Designing a minibinder against a Rieske domain-containing protein

The target, a Rieske domain-containing protein from Neoheterodontei: METRPPYSKSARLENDNDHNHSAVPLDEVLACSTSELPGRTSRKRLKIDGRDILIIKYGVNYYAMDSVCYHAGGPLYDGDIEELGGRLCLVCPWHKYKVCVDTGQNYYQSVDPFHPKTSVKWTAGSQRQRTHAVRVHEGNIYLKLTDRDGTLDSDKYNTEKQDNL

The starting design, a helical minibinder of 79 residues: MSLREDLREQLEIFRKKKKIFKQRGDESARQDVLEAFFEFLNTVADNQEEVKEFEDEVIKALEEMIESLKEIKEIYENQ

A model of the two together, with the target as the first chain:
Amino acid sequence: METRPPYSKSARLENDNDHNHSAVPLDEVLACSTSELPGRTSRKRLKIDGRDILIIKYGVNYYAMDSVCYHAGGPLYDGDIEELGGRLCLVCPWHKYKVCVDTGQNYYQSVDPFHPKTSVKWTAGSQRQRTHAVRVHEGNIYLKLTDRDGTLDSDKYNTEKQDNL
Amino acid sequence: MSLREDLREQLEIFRKKKKIFKQRGDESARQDVLEAFFEFLNTVADNQEEVKEFEDEVIKALEEMIESLKEIKEIYENQ
């Protein structure tokens, strides 16, 4: 039985050299070089295709999300990066909302309200902040941007026409 | 938006989720109510200095939410 291997000899010439050291899927965009996110922890705010995007490096991992906080429209891009209850979070400076950087879930301490002294634990809720897939290849950071379809709370604060950002 | 306005909006979200739970009665709707409650609590706990300026309003909101959670617990456990 003869099978052809999946052919991905790189569609690199489809988009020229800047985007193209192999088959960049049509739904991905080159965001920046890894050298633009130095050290163990860094962040970079970019405008890509009209989107205001925050990229976070922590250790060897990269994360991407819409830059403005899901609840109050605060400057999530300036938030502290904290490890809380085993999850990596960005903490919005305004009202201290916590966003899991990998999933966009809100993150909070929960309690059984009928037994509050003995039941406190960290809990991830629903996704509230729009996140984007990140792929690193040969020193370049690529994003697969998720469309703002109105289903996440952050969508109303992350519009294309925010004060000409 | 001010913290006061934020907490009022969160209370309205809690009320909306409770209404949806009373219509649907399922676990997903119940968890949405709890999520709204805990977001409110965490916002209060994380901003205690500012909350002092309207503390009575916050206490009243918490009392409403606790009574609602008692109602939701009873409904859910009797289905």

The site on the target combined strands and loops. The strands supplied Lys96, Tyr97, Lys98, Asn106 and Tyr108 to Ser110, while the loops supplied Tyr70, His71, His95, Val111, Pro113, Phe114 and Arg128. In the starting design, helix 1 of the binder faced the target's His71, His95 and Tyr97. Helix 2 lay across the strands, and helix 4 met the target's Pro113 and Phe114.

All structures and outcomes here were predicted by computer, and none has been tested experimentally. Each variant was made from the best design so far, called the baseline, and compared with it.

Variant 1. The binder received aspartate in place of Glu39 and glutamate in place of Lys73. Predicted affinity fell. On helix 2, Glu39 had hydrogen-bonded to the target's Tyr70 and Asn106 and formed a salt bridge with its Arg128. On helix 4, Lys73 had rested against the target's Phe114. Aspartate keeps the charge of glutamate with less reach, and glutamate reverses the charge of lysine. Either replacement could have been responsible, and the variant had no reliable placement on the target to help separate them.

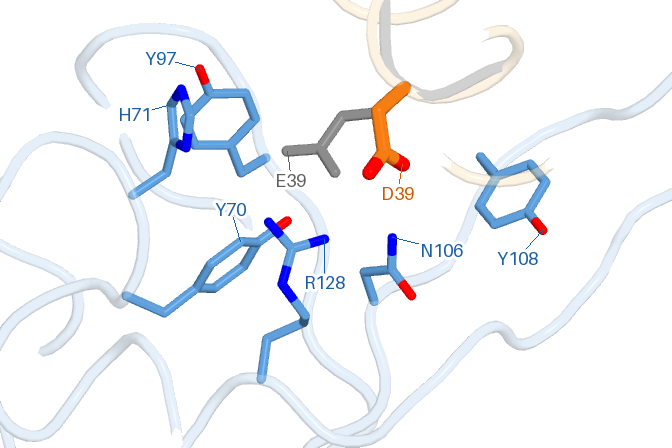
Aspartate in place of Glu39, laid onto the earlier pose near target Tyr70, Asn106 and Arg128, with the old side chain gray, the new one orange and target residues blue. Only one of the repeated predictions is pictured each time, with dashes for its possible hydrogen bonds; only those that persist from model to model count as bonds in the text.

Variant 2. Lysine in place of Leu3, near the start of the binder's helix 1, sent computed binding sharply down. The leucine had lain against the ring of the target's His95. No trustworthy complex emerged with lysine, so its contacts were unknown. A plausible reading is that this spot suits a nonpolar side chain, and that a positive charge is especially unwelcome so near the target's Lys96.

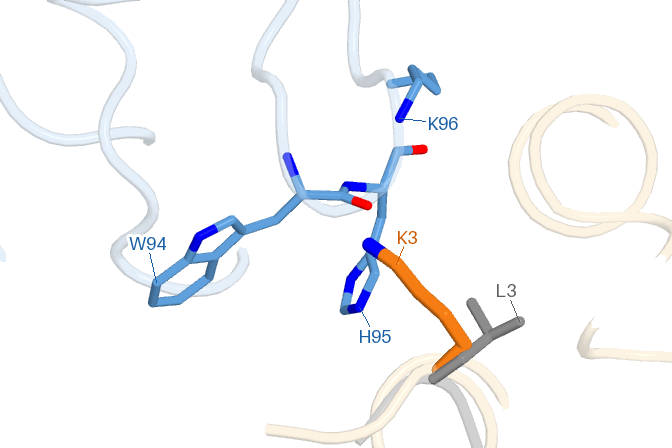
Lysine in place of Leu3, laid onto the earlier pose beside target Trp94, His95 and Lys96.

Variant 3. With histidine in place of Phe38 on the binder's helix 2, predicted affinity rose. Phenylalanine had packed against the target's Tyr108, Ser110 and Val111. Histidine still met Tyr108 and Ser110, and it formed a hydrogen bond to the backbone of Val111. Its ring offers a flat packing surface along with nitrogens that can pair with a polar group, which probably explains the gain. Elsewhere, the binder's Thr43 eased away from the target's Tyr97. This variant became the baseline.

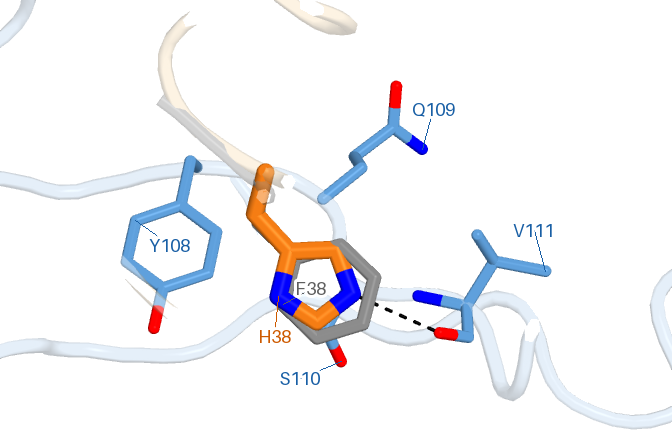
Histidine in place of Phe38, with target Tyr108, Gln109, Ser110 and Val111.

Variant 4. The next replacement was tyrosine in place of Thr43, further along the binder's helix 2. Computed binding went down. Threonine had only grazed the target's Tyr97, whereas tyrosine packed against both that residue and His95. Helix 1, however, lost ground: the binder's Leu3 left the target's His95, and its Asp6 lost its hydrogen bond and packing with the target's His71. The large ring seems to have made its own contacts at the expense of its neighbours.

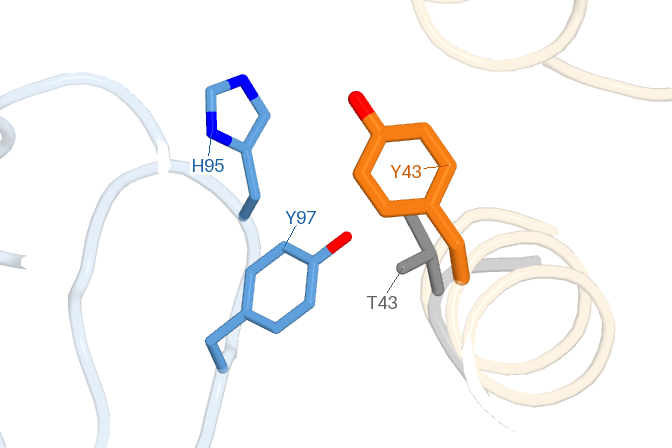
Tyrosine in place of Thr43, with target His95 and Tyr97.

Variant 5. Predicted affinity fell with tyrosine in place of Asp6 on the binder's helix 1. Aspartate had hydrogen-bonded to the target's His71 and Tyr97 and packed against its His71 and His95. Tyrosine preserved all of this and added packing on Tyr97. Around it, though, the binder's Leu3 came off the target's His95, and the binder's Gln10 and Asn47 lost their hydrogen bonds to the target's Tyr97 and His95 backbone, respectively. Extra bulk apparently unsettled a closely fitted patch.

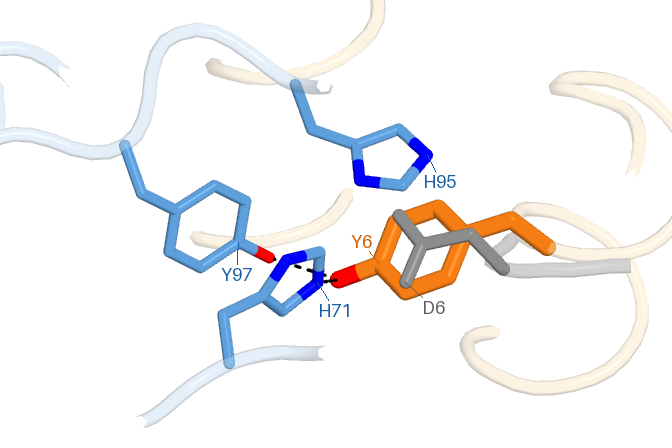
Tyrosine in place of Asp6, with target His71, His95 and Tyr97.

Variant 6. Serine went in place of Asp46, at the end of the binder's helix 2, and computed binding went down. Aspartate had packed against the target's Lys96 and formed a salt bridge with its Lys98. Serine retained the packing but, being neutral, could not supply the salt bridge. That loss was the likely cost, and renewed packing of the binder's Thr43 on the target's Tyr97 did not make up for it.

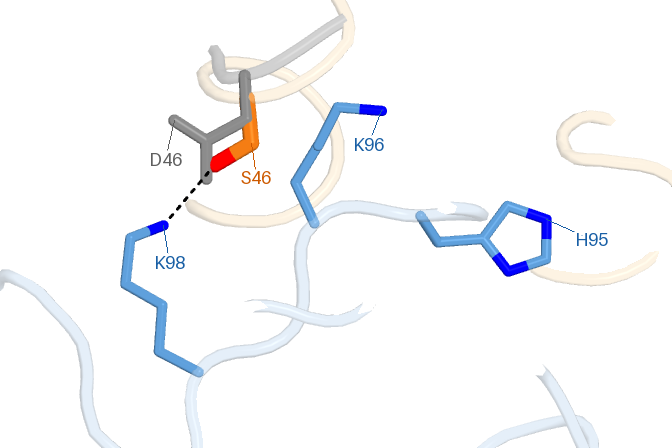
Serine in place of Asp46, with target His95, Lys96 and Lys98.

Variant 7. This binder carried arginine in place of His38 and arginine in place of Lys70. The result was a steep fall in predicted affinity. His38 had packed on the target's Tyr108 and Ser110 and bonded to its Val111 backbone, while the binder's Lys70 had leaned on the target's Phe114. The variant could not be positioned with confidence. A long, charged arginine may fit poorly where a compact ring had sat, but the replacement on helix 4 could also have contributed.

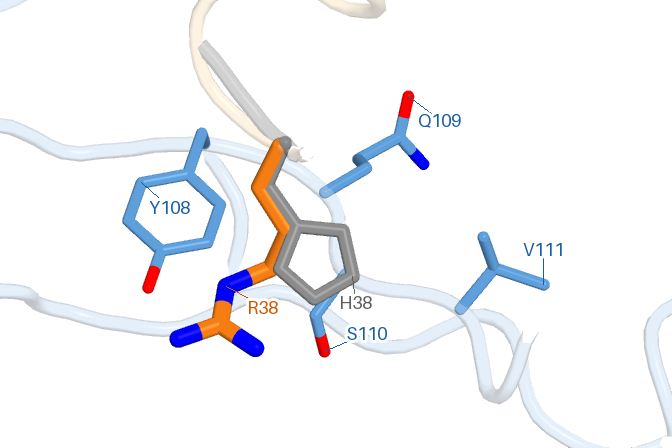
Arginine in place of His38, laid onto the earlier pose with target Tyr108, Gln109, Ser110 and Val111.

Variant 8. Tyrosine in place of Phe37, on the binder's helix 2, left computed binding essentially unchanged. Both rings packed against the target's Pro113, a common arrangement between aromatic side chains and proline. The added hydroxyl found no hydrogen-bond partner on the target. The binder's Leu34 also came into contact with that proline, without evident benefit, and the baseline kept its phenylalanine.

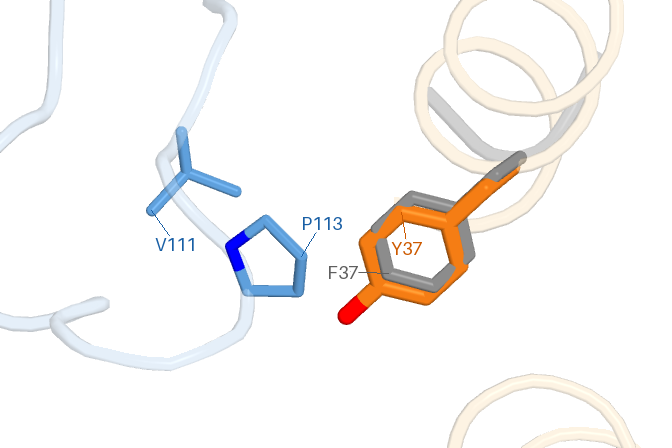
Tyrosine in place of Phe37, with target Val111 and Pro113.

Variant 9. Tyrosine in place of Asp6 was tried again, now with asparagine in place of the binder's Glu39. Predicted affinity fell. Tyr6 kept the aspartate's contacts with the target's His71 and His95 but lacked its hydrogen bond to Tyr97. Asn39 exchanged the salt bridge with the target's Arg128 for a hydrogen bond to its Asn106. The binder's Gln10 also lost its bond to the target's Tyr97, and the binder's Leu69 slipped off the target's Pro113. Since Tyr6 had been unfavorable alone, the effect of the asparagine remained unclear.

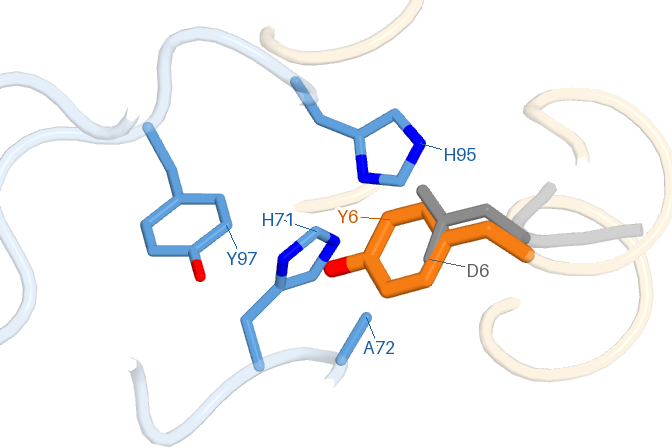
Tyrosine in place of Asp6, with target His71, Ala72, His95 and Tyr97.

Variant 10. In the binder's loop after helix 2, aspartate was put in place of Asn47. Computed binding went down a long way. Asparagine had hydrogen-bonded to the backbone of the target's His95, and the variant yielded no dependable model of the complex. These side chains are nearly the same shape, but the amide can donate a hydrogen bond and the carboxylate cannot. If the partner was a backbone carbonyl, aspartate would have replaced an attraction with a repulsion.

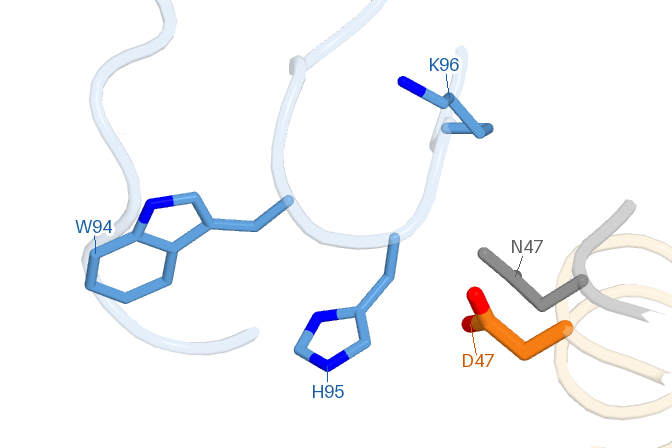
Aspartate in place of Asn47, with target Trp94, His95 and Lys96.

Variant 11. Valine in place of Asn42, on the binder's helix 2, brought a large fall in predicted affinity. Asparagine had packed against the target's Tyr108 and hydrogen-bonded to the backbone of its Gln109. The placement of the variant was too uncertain to read. Valine has no polar group in its side chain, so the likely difficulty was a strand backbone left without its partner.

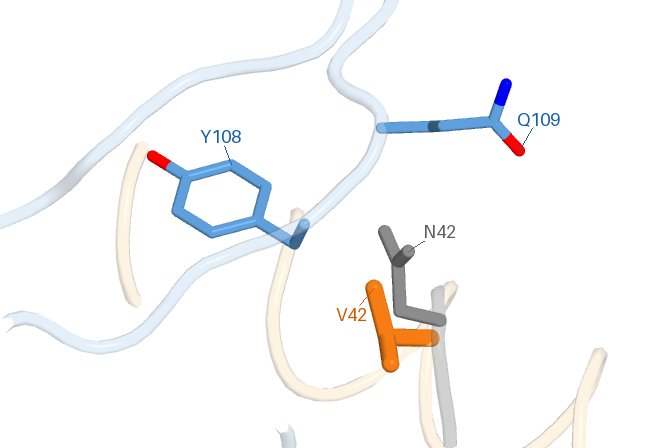
Valine in place of Asn42, with target Tyr108 and Gln109.

Variant 12. Computed binding went down when the binder had glutamate in place of Asp46. Like aspartate, glutamate packed against the target's Lys96 and formed a salt bridge with its Lys98, so the contacts did not explain the result. The longer chain may have been costlier to hold in position. Taken with the serine variant, this suggested that both charge and length mattered here.

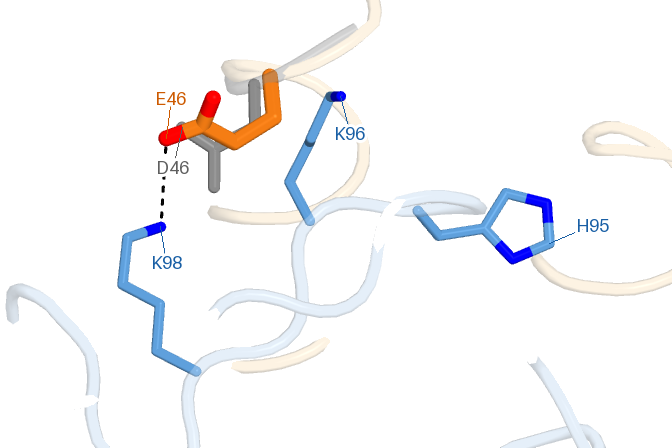
Glutamate in place of Asp46, with target His95, Lys96 and Lys98.

Variant 13. On the binder's helix 4, leucine went in place of Ile66, and predicted affinity rose. Isoleucine had made no lasting contact with the target, and leucine only brushed its Pro113. Elsewhere, the binder's Glu39 gained a hydrogen bond to the target's Tyr97. Such light contact hardly accounts for the improvement. Leucine generally suits helices better than isoleucine, so it may have helped the binder settle against the site. The baseline now carried His38 and Leu66.

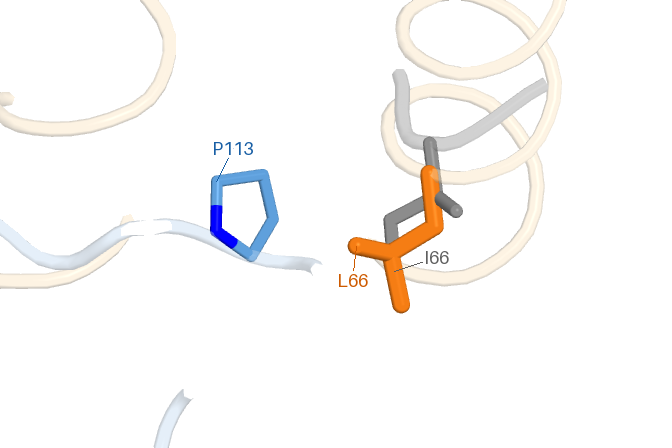
Leucine in place of Ile66, with target Pro113.

Variant 14. With serine in place of the binder's Leu3, computed binding went down. Leucine had covered the target's His95, whereas the small serine kept no consistent contact with the target. The binder's Asp6 also lost its hydrogen bond to the target's Tyr97, and its Glu39 stopped packing on that ring. Together with the lysine variant, this pointed to a need for nonpolar bulk at position 3.

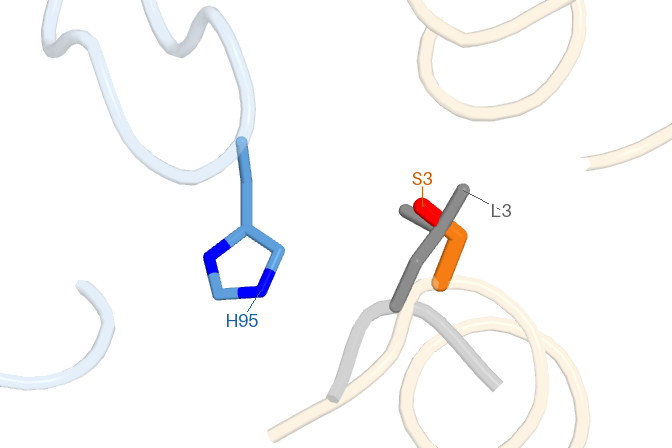
Serine in place of Leu3, with target His95.

Variant 15. The binder's helix 2 received methionine in place of Glu39 and valine in place of Thr43. Predicted affinity rose substantially. Glutamate had packed on and hydrogen-bonded to the target's Tyr97 and formed a salt bridge with its Arg128. Methionine gave up the polar interactions and packed against the target's Tyr97 and Tyr108. Threonine had only skimmed the target's His95 and Tyr97, while valine, similar in size but nonpolar, sat against Tyr97. On helix 1, the binder's Leu3 backbone and Asp6 gained hydrogen bonds to the target's His95, and Asp6 also packed on its Tyr97. Nonpolar cover for the tyrosines seems to have been worth more than the salt bridge, although neither replacement was tested alone. Both were kept.

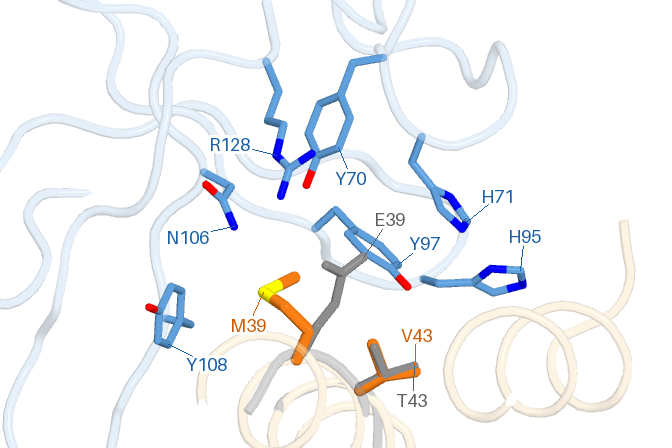
Methionine in place of Glu39 and valine in place of Thr43, with target residues including His95, Tyr97, Tyr108 and Arg128.

Variant 15 was the best design overall. It differed from the start by His38, Met39, Val43 and Leu66, with a confidently modelled interface and much higher predicted affinity.

The final sequence: MSLREDLREQLEIFRKKKKIFKQRGDESARQDVLEAFHMFLNVVADNQEEVKEFEDEVIKALEEMLESLKEIKEIYENQ

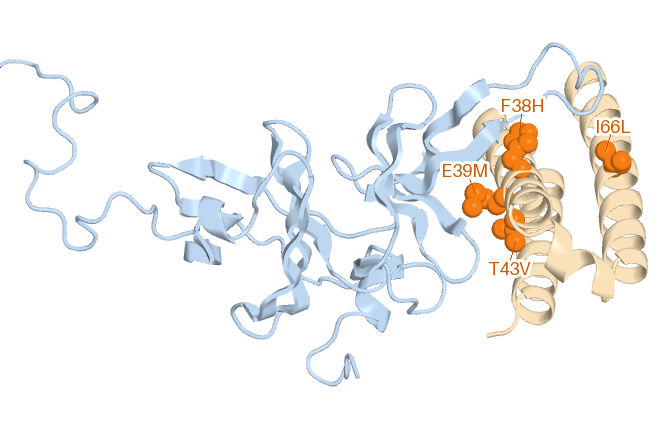
The final complex, with the target pale blue, the binder pale orange and the side chains that differ from the start as orange spheres.

On this target, the predictions favored a nonpolar centre with well-matched polar groups around it. Binder Met39 and Val43, as a pair, covered the target's Tyr97, with Met39 also reaching its Tyr108. Binder position 38 did best with histidine, which combined ring packing with a bond to the target's Val111 backbone. The amides of binder Asn42 and Asn47 suited the target's backbone at Gln109 and His95. Short acids were favored at binder position 6, among the target's His71, His95 and Tyr97, and at position 46, beside its Lys98. Binder position 3 preferred leucine against the target's His95.

Near the target's Pro113, binder position 37 accepted either phenylalanine or tyrosine, and position 66 favored leucine over isoleucine. Binder Glu35 paired with the target's Arg128, and binder Lys70 and Lys73 met its Phe114, but none of these was varied alone. The predictions argued against tyrosine at binder positions 6 and 43, lysine or serine at 3, a neutral serine or longer glutamate at 46, and giving up the amide at 42 or 47.